Biochemist: The target is a glutaredoxin from Gammaproteobacteria: MKQYELFYFPSCPFCQFVLNELPAIDKQVSLKNIMDNFDYRNELMAGGGKTQVPCLKIINDDKTQWLYESQDIVDFLKAE

The starting minibinder is: GSSSSSSDDRIREFLLERLEQVLEKTGEKSPRAERVREKLRRGVSKEVIREYVDVMIEIMRDKLPPEVYPNFVKSMRELARKLLG

The predicted pose of the binder on its target:
Amino acid sequence: MKQYELFYFPSCPFCQFVLNELPAIDKQVSLKNIMDNFDYRNELMAGGGKTQVPCLKIINDDKTQWLYESQDIVDFLKAE
Amino acid sequence: GSSSSSSDDRIREFLLERLEQVLEKTGEKSPRAERVREKLRRGVSKEVIREYVDVMIEIMRDKLPPEVYPNFVKSMRELARKLLG
């Protein structure tokens, strides 16, 4: 089963775009606010390669994917 | 060498990164936004934070869906409360 973690910041306008779409998406998406916990920002940089938000971490068994760009994230979650 | 003042420098970097992302993604050419960007390159203060909040609200007004923009403005005001005290 896949797990979804959204790295985000509330006052990022592109993050608000994704957050606005989440209620219509039937996936459980955990939220990681990079300002509340700086370890999340470090995790994002180490795994995804840049501190840009929003970014979706997709965990499938022992494999991890990192997806950037708000429209791509929404499109991906809707297609799952 | 130690890192510079940890919380102020983290705040400065965080705001600068967000402003630069917005300018890049939107193509916005606001001189007001460019002034804030330059100020954030040099440091952070309550005045600069206030300017950052105001300019972000201004430039995103016509760039977000009308159902998203109020939530963005609310989140910017929450940020201001946290940072300005």

How does it sit?

Structural biologist: All structures and outcomes here are predicted, and none is measured. The binder's helix 1 runs across target Phe38, Phe9 and Phe14, forming salt bridges to target Arg41 and Glu69. Helices 3 and 4 cover the target's Pro10 to Pro13 stretch.

Biochemist: What about p.Val22Ile + p.Phe72Leu + p.Ser75Lys in the binder?

Structural biologist: Val22 touches target Pro13 and Phe14, Phe72 covers target Ser11 to Pro13, and Ser75 hydrogen-bonds to target Pro10's backbone. The variant is predicted to be neutral, so the start remains the current lead. Similar packing may explain this, although the hydrogen bond and Phe72's contact with target Cys12 disappear.

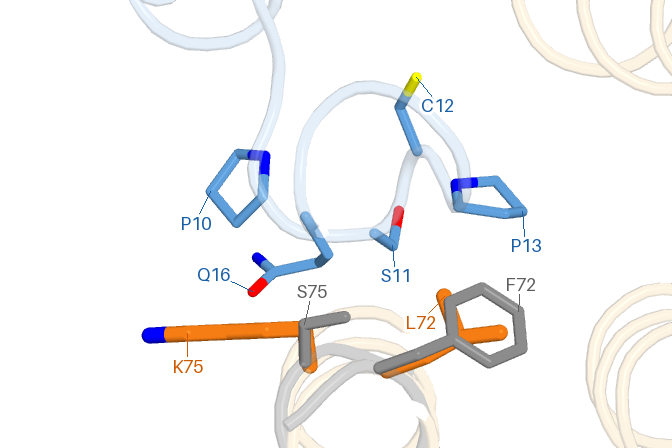
Mutations p.Phe72Leu + p.Ser75Lys near target Pro10 to Pro13, with old side chains gray, new ones orange and target residues blue. Here and below, any dashes link polar atoms that lie close in one sampled model; the discussion ignores those that don't recur across predictions.

Biochemist: And p.Gln21Phe?

Structural biologist: Gln21, in helix 1, lies against target Phe14 and hydrogen-bonds to target Val53's backbone. Computed binding goes down. The ring touches target Phe14 and Gln52 but probably cannot compensate for the missing bond.

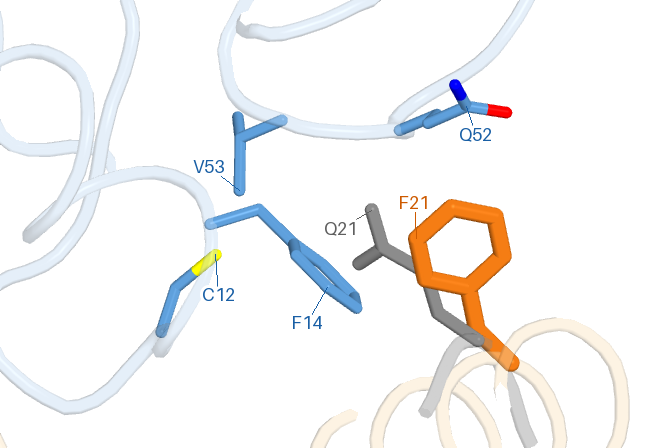
Mutation p.Gln21Phe near target Phe14, Gln52 and Val53.

Biochemist: What does p.Arg10Thr do?

Structural biologist: Arg10, early in helix 1, rests on target Phe38. Predicted binding is essentially unchanged. Threonine keeps that contact, suggesting the charge is dispensable.

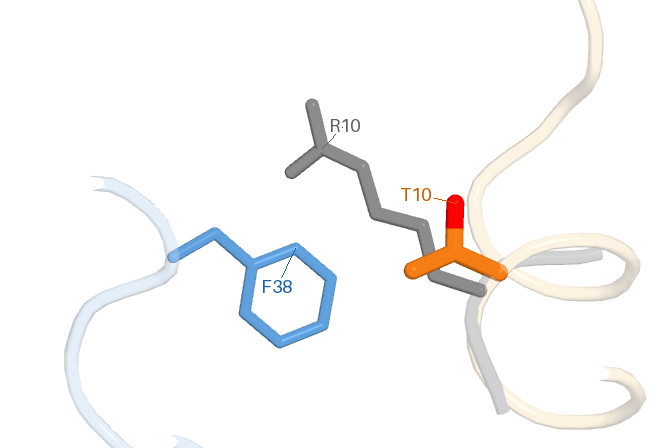
Mutation p.Arg10Thr beside target Phe38.

Biochemist: How about p.Glu17Trp + p.Gln21Ile + p.Thr26Val?

Structural biologist: Along helix 1, Glu17 pairs with target Arg41 and hydrogen-bonds to target Thr51, Gln21 bonds to target Val53, and Thr26 grazes target Phe14. This is expected to reduce affinity sharply. No reliable pose emerges, perhaps because several polar links go at once.

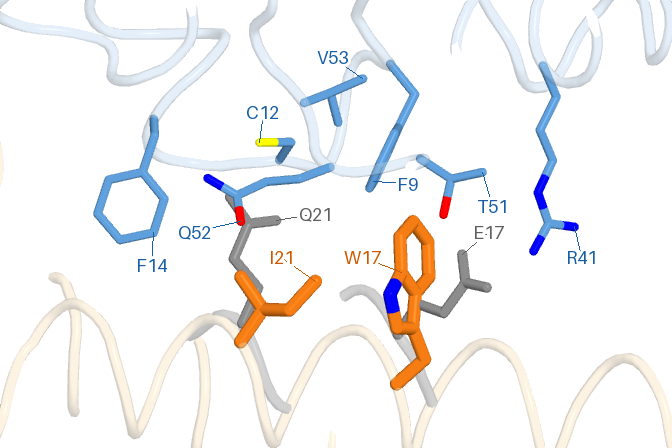
Mutations p.Glu17Trp + p.Gln21Ile near target Arg41, Thr51 and Val53.

Biochemist: And p.Phe72Ile?

Structural biologist: Phe72 reaches from helix 4 onto target Ser11, Cys12 and Pro13. The change is predicted to be strongly deleterious, and the binder's placement becomes uncertain. Since leucine was tolerated in combination, isoleucine's branching near the backbone may fit poorly.

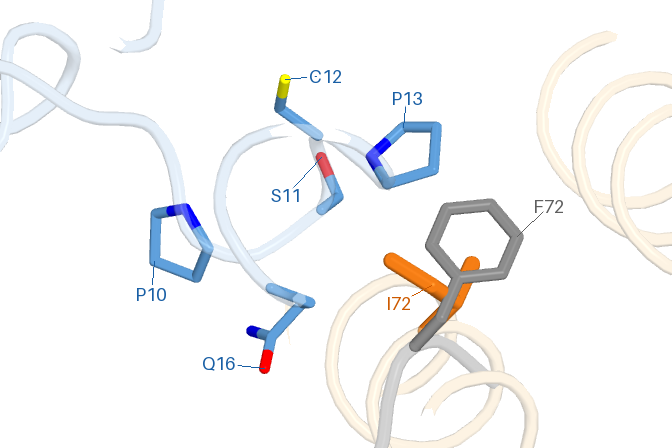
Mutation p.Phe72Ile near target Ser11, Cys12 and Pro13.

Biochemist: What happens with p.Arg18Phe + p.Leu64Val + p.Leu79Asn?

Structural biologist: Arg18, in helix 1, touches target Phe9 and Val53 and bonds to target Thr51's backbone. Loop residue Leu64 meets target Pro13, and Leu79, in helix 4, meets target Phe9, Ser11 and Met35. Computed binding goes down steeply. With three contacts altered and no trustworthy pose, the cause is unclear.

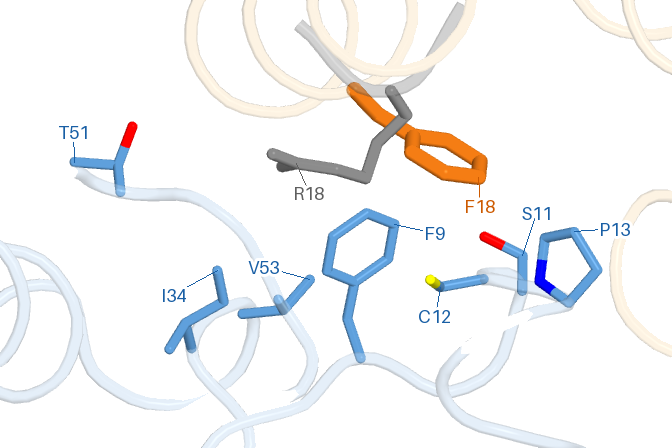
Mutation p.Arg18Phe near target Phe9, Thr51 and Val53.

Biochemist: And p.Arg10Tyr + p.Lys25Phe + p.Met56Trp?

Structural biologist: Arg10 contacts target Phe38. Lys25, in helix 1, lies on target Phe14 and pairs with target Glu69, while Met56, in helix 3, brushes target Ser11 and Pro13. The set is computed to be unfavorable. Tyr10 adds target Arg41 and Trp56 settles on target Pro13, but losing the salt bridge and Gln21's hydrogen bond may outweigh that.

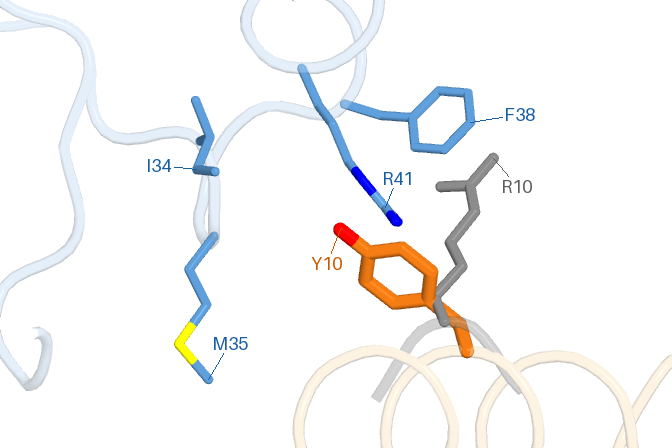
Mutation p.Arg10Tyr near target Phe38 and Arg41.

Biochemist: What of p.Arg10Ile + p.Arg18Met + p.Leu79Met?

Structural biologist: The old residues rest on target Phe38, Phe9 and Val53, and Phe9, Ser11 and Met35, respectively. Predicted binding is improved, making this the current lead. Ile10 only skims target Phe38, Met79 retains target Ser11 and Met35, and Met18 lies against target Phe9, Cys12 and Pro13. Methionine plausibly suits that nonpolar patch, though its contribution isn't isolated.

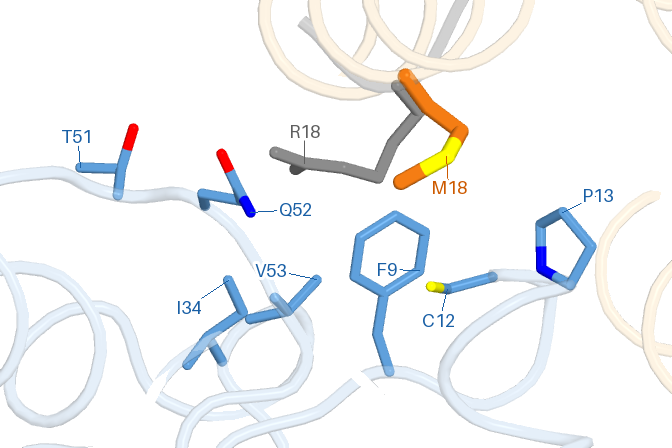
Mutation p.Arg18Met near target Phe9, Cys12 and Pro13.

Biochemist: What does p.Lys25Met do to that design?

Structural biologist: Lys25 offers its carbon chain to target Phe14 and its charge to target Glu69. Predicted binding is greatly reduced. Methionine preserves only the packing, which points to the salt bridge as important.

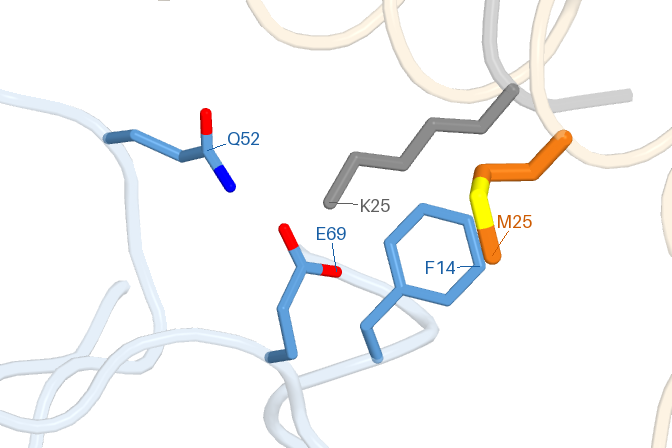
Mutation p.Lys25Met near target Phe14 and Glu69.

Biochemist: And p.Phe14Tyr + p.Lys25Arg + p.Met60Leu?

Structural biologist: The binder's own Phe14, in helix 1, contacts target Ile34, Met35 and Arg41. Lys25 pairs with target Glu69, and Met60, in helix 3, touches target Pro13. The combination is computed to be highly unfavorable. Arg25 and Leu60 keep their predecessors' contacts, while Tyr14 leaves target Met35 and bonds to target Thr51's backbone. That shift may be costly, but the contacts don't settle it.

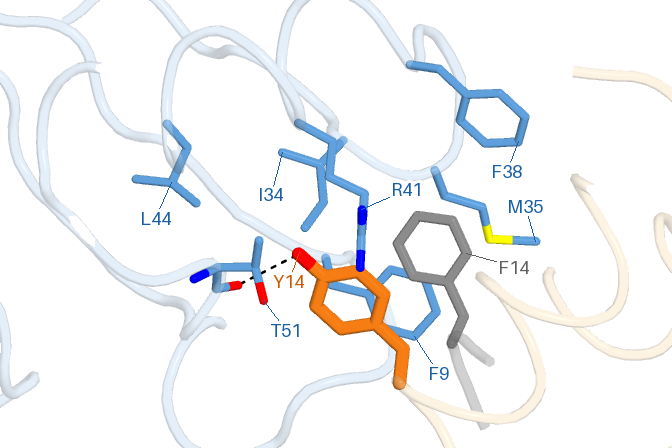
Mutation p.Phe14Tyr near target Ile34, Met35, Arg41 and Thr51.

Biochemist: How does p.Ser75Ala fare?

Structural biologist: In the current lead, Ser75 of helix 4 hydrogen-bonds to target Pro10 and Gln16. Computed binding goes up, and the mutation is kept. Alanine simply rests on target Pro10. Its preference for helices, and having no hydroxyl to strip of water, may outweigh the lost bonds.

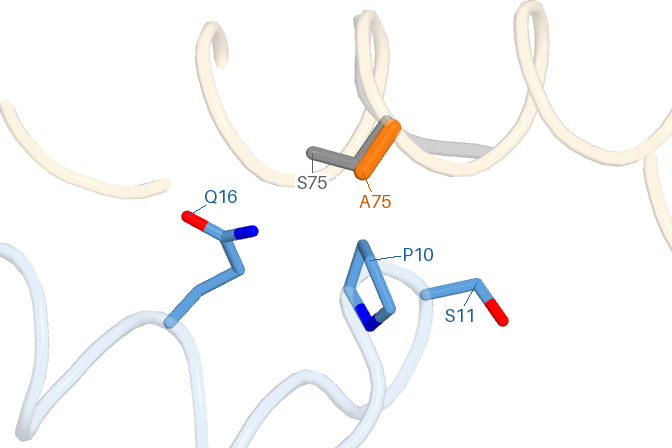
Mutation p.Ser75Ala near target Pro10, Ser11 and Gln16.

Biochemist: What about p.Phe14Ile + p.Glu24Arg + p.Asn71Lys?

Structural biologist: Binder Phe14 now touches target Phe9, Ile34, Met35, Phe38 and Arg41. Glu24, in helix 1, has no stable partner, and Asn71, in helix 4, grazes target Gln16 and Asn20. This is expected to enhance affinity and becomes the current lead. Ile14 retains target Phe9, Met35 and Arg41, Lys71 hydrogen-bonds to target Asn20, and Arg24 stays unengaged. Binder Ile11 also reaches target Met35 and Phe38, so repacking and the new bond could both contribute.

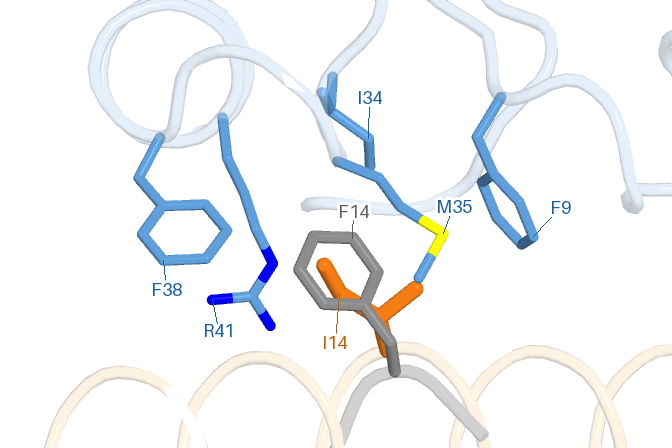
Mutation p.Phe14Ile near target Phe9, Met35 and Arg41.

Biochemist: And p.Ser7Ile + p.Met18Tyr + p.Met79Asn?

Structural biologist: Ser7, in helix 1, brushes target Phe38. Met18 covers target Phe9 and Cys12 to Phe14, and Met79 touches target Ser11 and Met35. Computed binding goes down markedly. Ile7 finds no partner, Tyr18 bonds to target Cys12's backbone but leaves target Pro13 and Phe14, and Asn79 hardly reaches the target. Lost nonpolar packing is a likely cause.

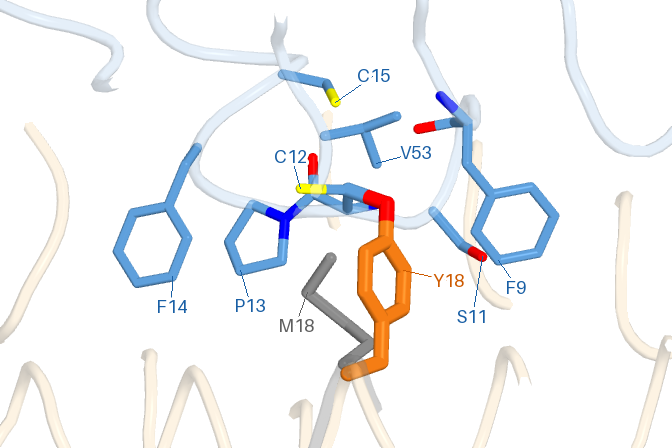
Mutation p.Met18Tyr near target Phe9, Cys12 and Val53.

Biochemist: What comes of p.Ile10Val + p.Glu13Tyr + p.Glu17Arg?

Structural biologist: Ile10 meets target Phe38, both helix 1 glutamates pair with target Arg41, and Glu17 also bonds to target Thr51. Predicted binding is about unchanged, so the current lead stays. Val10 touches target Phe38 and Arg41, Tyr13 grazes the latter, and Arg17 has no lasting contact. Those salt bridges appear dispensable here, perhaps because they are exposed to water.

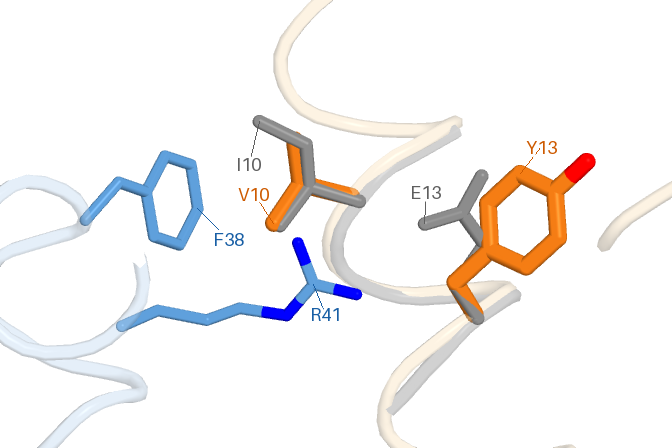
Mutations p.Ile10Val + p.Glu13Tyr near target Phe38 and Arg41.

Biochemist: And p.Met18Trp?

Structural biologist: Met18 lies against target Phe9, Cys12, Pro13 and Phe14. The swap is predicted to be severely deleterious. Tryptophan trades the last two for target Val53, while binder Gln21 loses its hydrogen bond and binder Met79 leaves target Met35. The bulky ring probably displaces its neighbors.

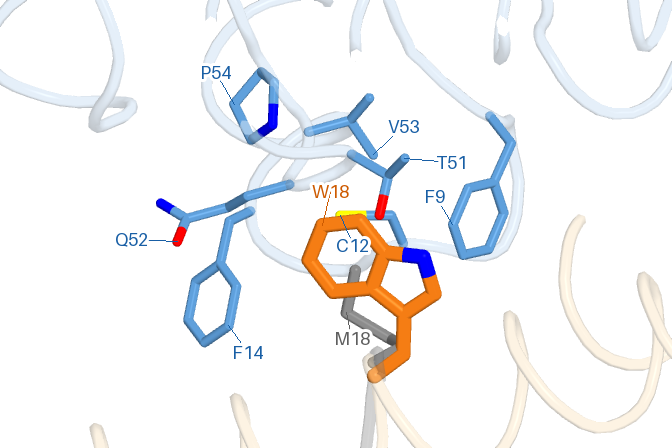
Mutation p.Met18Trp near target Phe9, Cys12 and Val53.

Biochemist: How about p.Asp9Glu + p.Ile14Met + p.Met79Leu?

Structural biologist: Asp9, in helix 1, has no steady partner. Ile14 touches target Phe9, Met35 and Arg41, and Met79 touches target Ser11 and Met35. The variant is predicted to be neutral and isn't kept. Glu9 stays free, Met14 adds target Ile34, and Leu79 keeps the same partners, suggesting both sites accept similar hydrophobic residues.

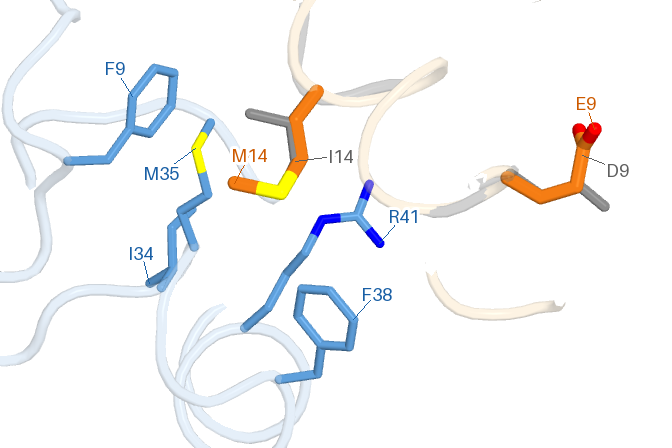
Mutations p.Ile14Met + p.Asp9Glu, with target Phe9, Ile34, Met35 and Arg41.

Biochemist: And p.Ile14Tyr + p.Glu17Arg + p.Phe72Glu?

Structural biologist: Ile14 sits among target Phe9, Met35 and Arg41, Glu17 engages target Arg41 and Thr51, and Phe72 covers target Ser11 and Pro13. Predicted binding is drastically reduced, with no dependable pose. Arg17 was tolerated before, so suspicion falls on Tyr14 or on placing a charge against the target's proline.

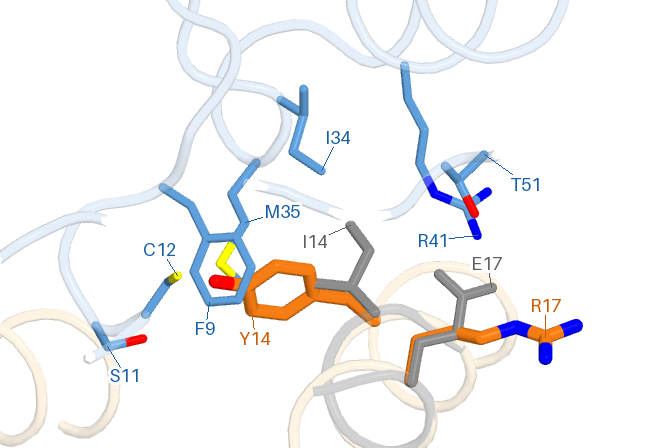
Mutations p.Ile14Tyr + p.Glu17Arg, laid onto the earlier design's pose near target Phe9, Met35, Arg41 and Thr51.

Biochemist: Which design is best overall?

Structural biologist: The one carrying p.Arg10Ile + p.Phe14Ile + p.Arg18Met + p.Glu24Arg + p.Asn71Lys + p.Ser75Ala + p.Leu79Met. Its predicted binding is greatly improved over the start, and its interface is modelled with confidence.

Its sequence is: GSSSSSSDDIIREILLEMLEQVLRKTGEKSPRAERVREKLRRGVSKEVIREYVDVMIEIMRDKLPPEVYPKFVKAMREMARKLLG

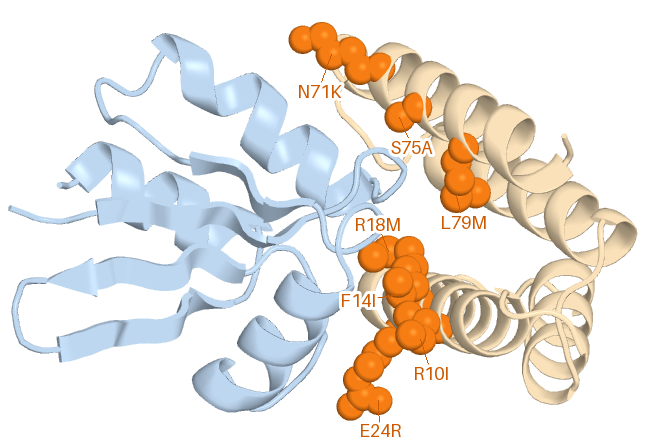
The final complex, with the target pale blue, the binder pale orange and side chains that differ from the start as orange spheres.

Biochemist: So what does this target want from a binder?

Structural biologist: The predictions favor nonpolar packing around target Phe9 to Phe14 and Met35. On the binder, that means flexible methionine at 18, isoleucine or methionine at 14, phenylalanine at 72, small alanine at 75, and methionine or leucine at 79. They also favor Gln21 bonding to target Val53's backbone and Lys25 pairing with target Glu69. Lys71 may help through target Asn20, while position 10 and the salt bridges to target Arg41 look more forgiving.

They disfavor aromatic rings at 18, isoleucine at 72 and hydrophobic replacements at 21 or 25. Tyrosine at 14, glutamate at 72 and asparagine at 79 also look worth avoiding, though they appear only alongside other mutations.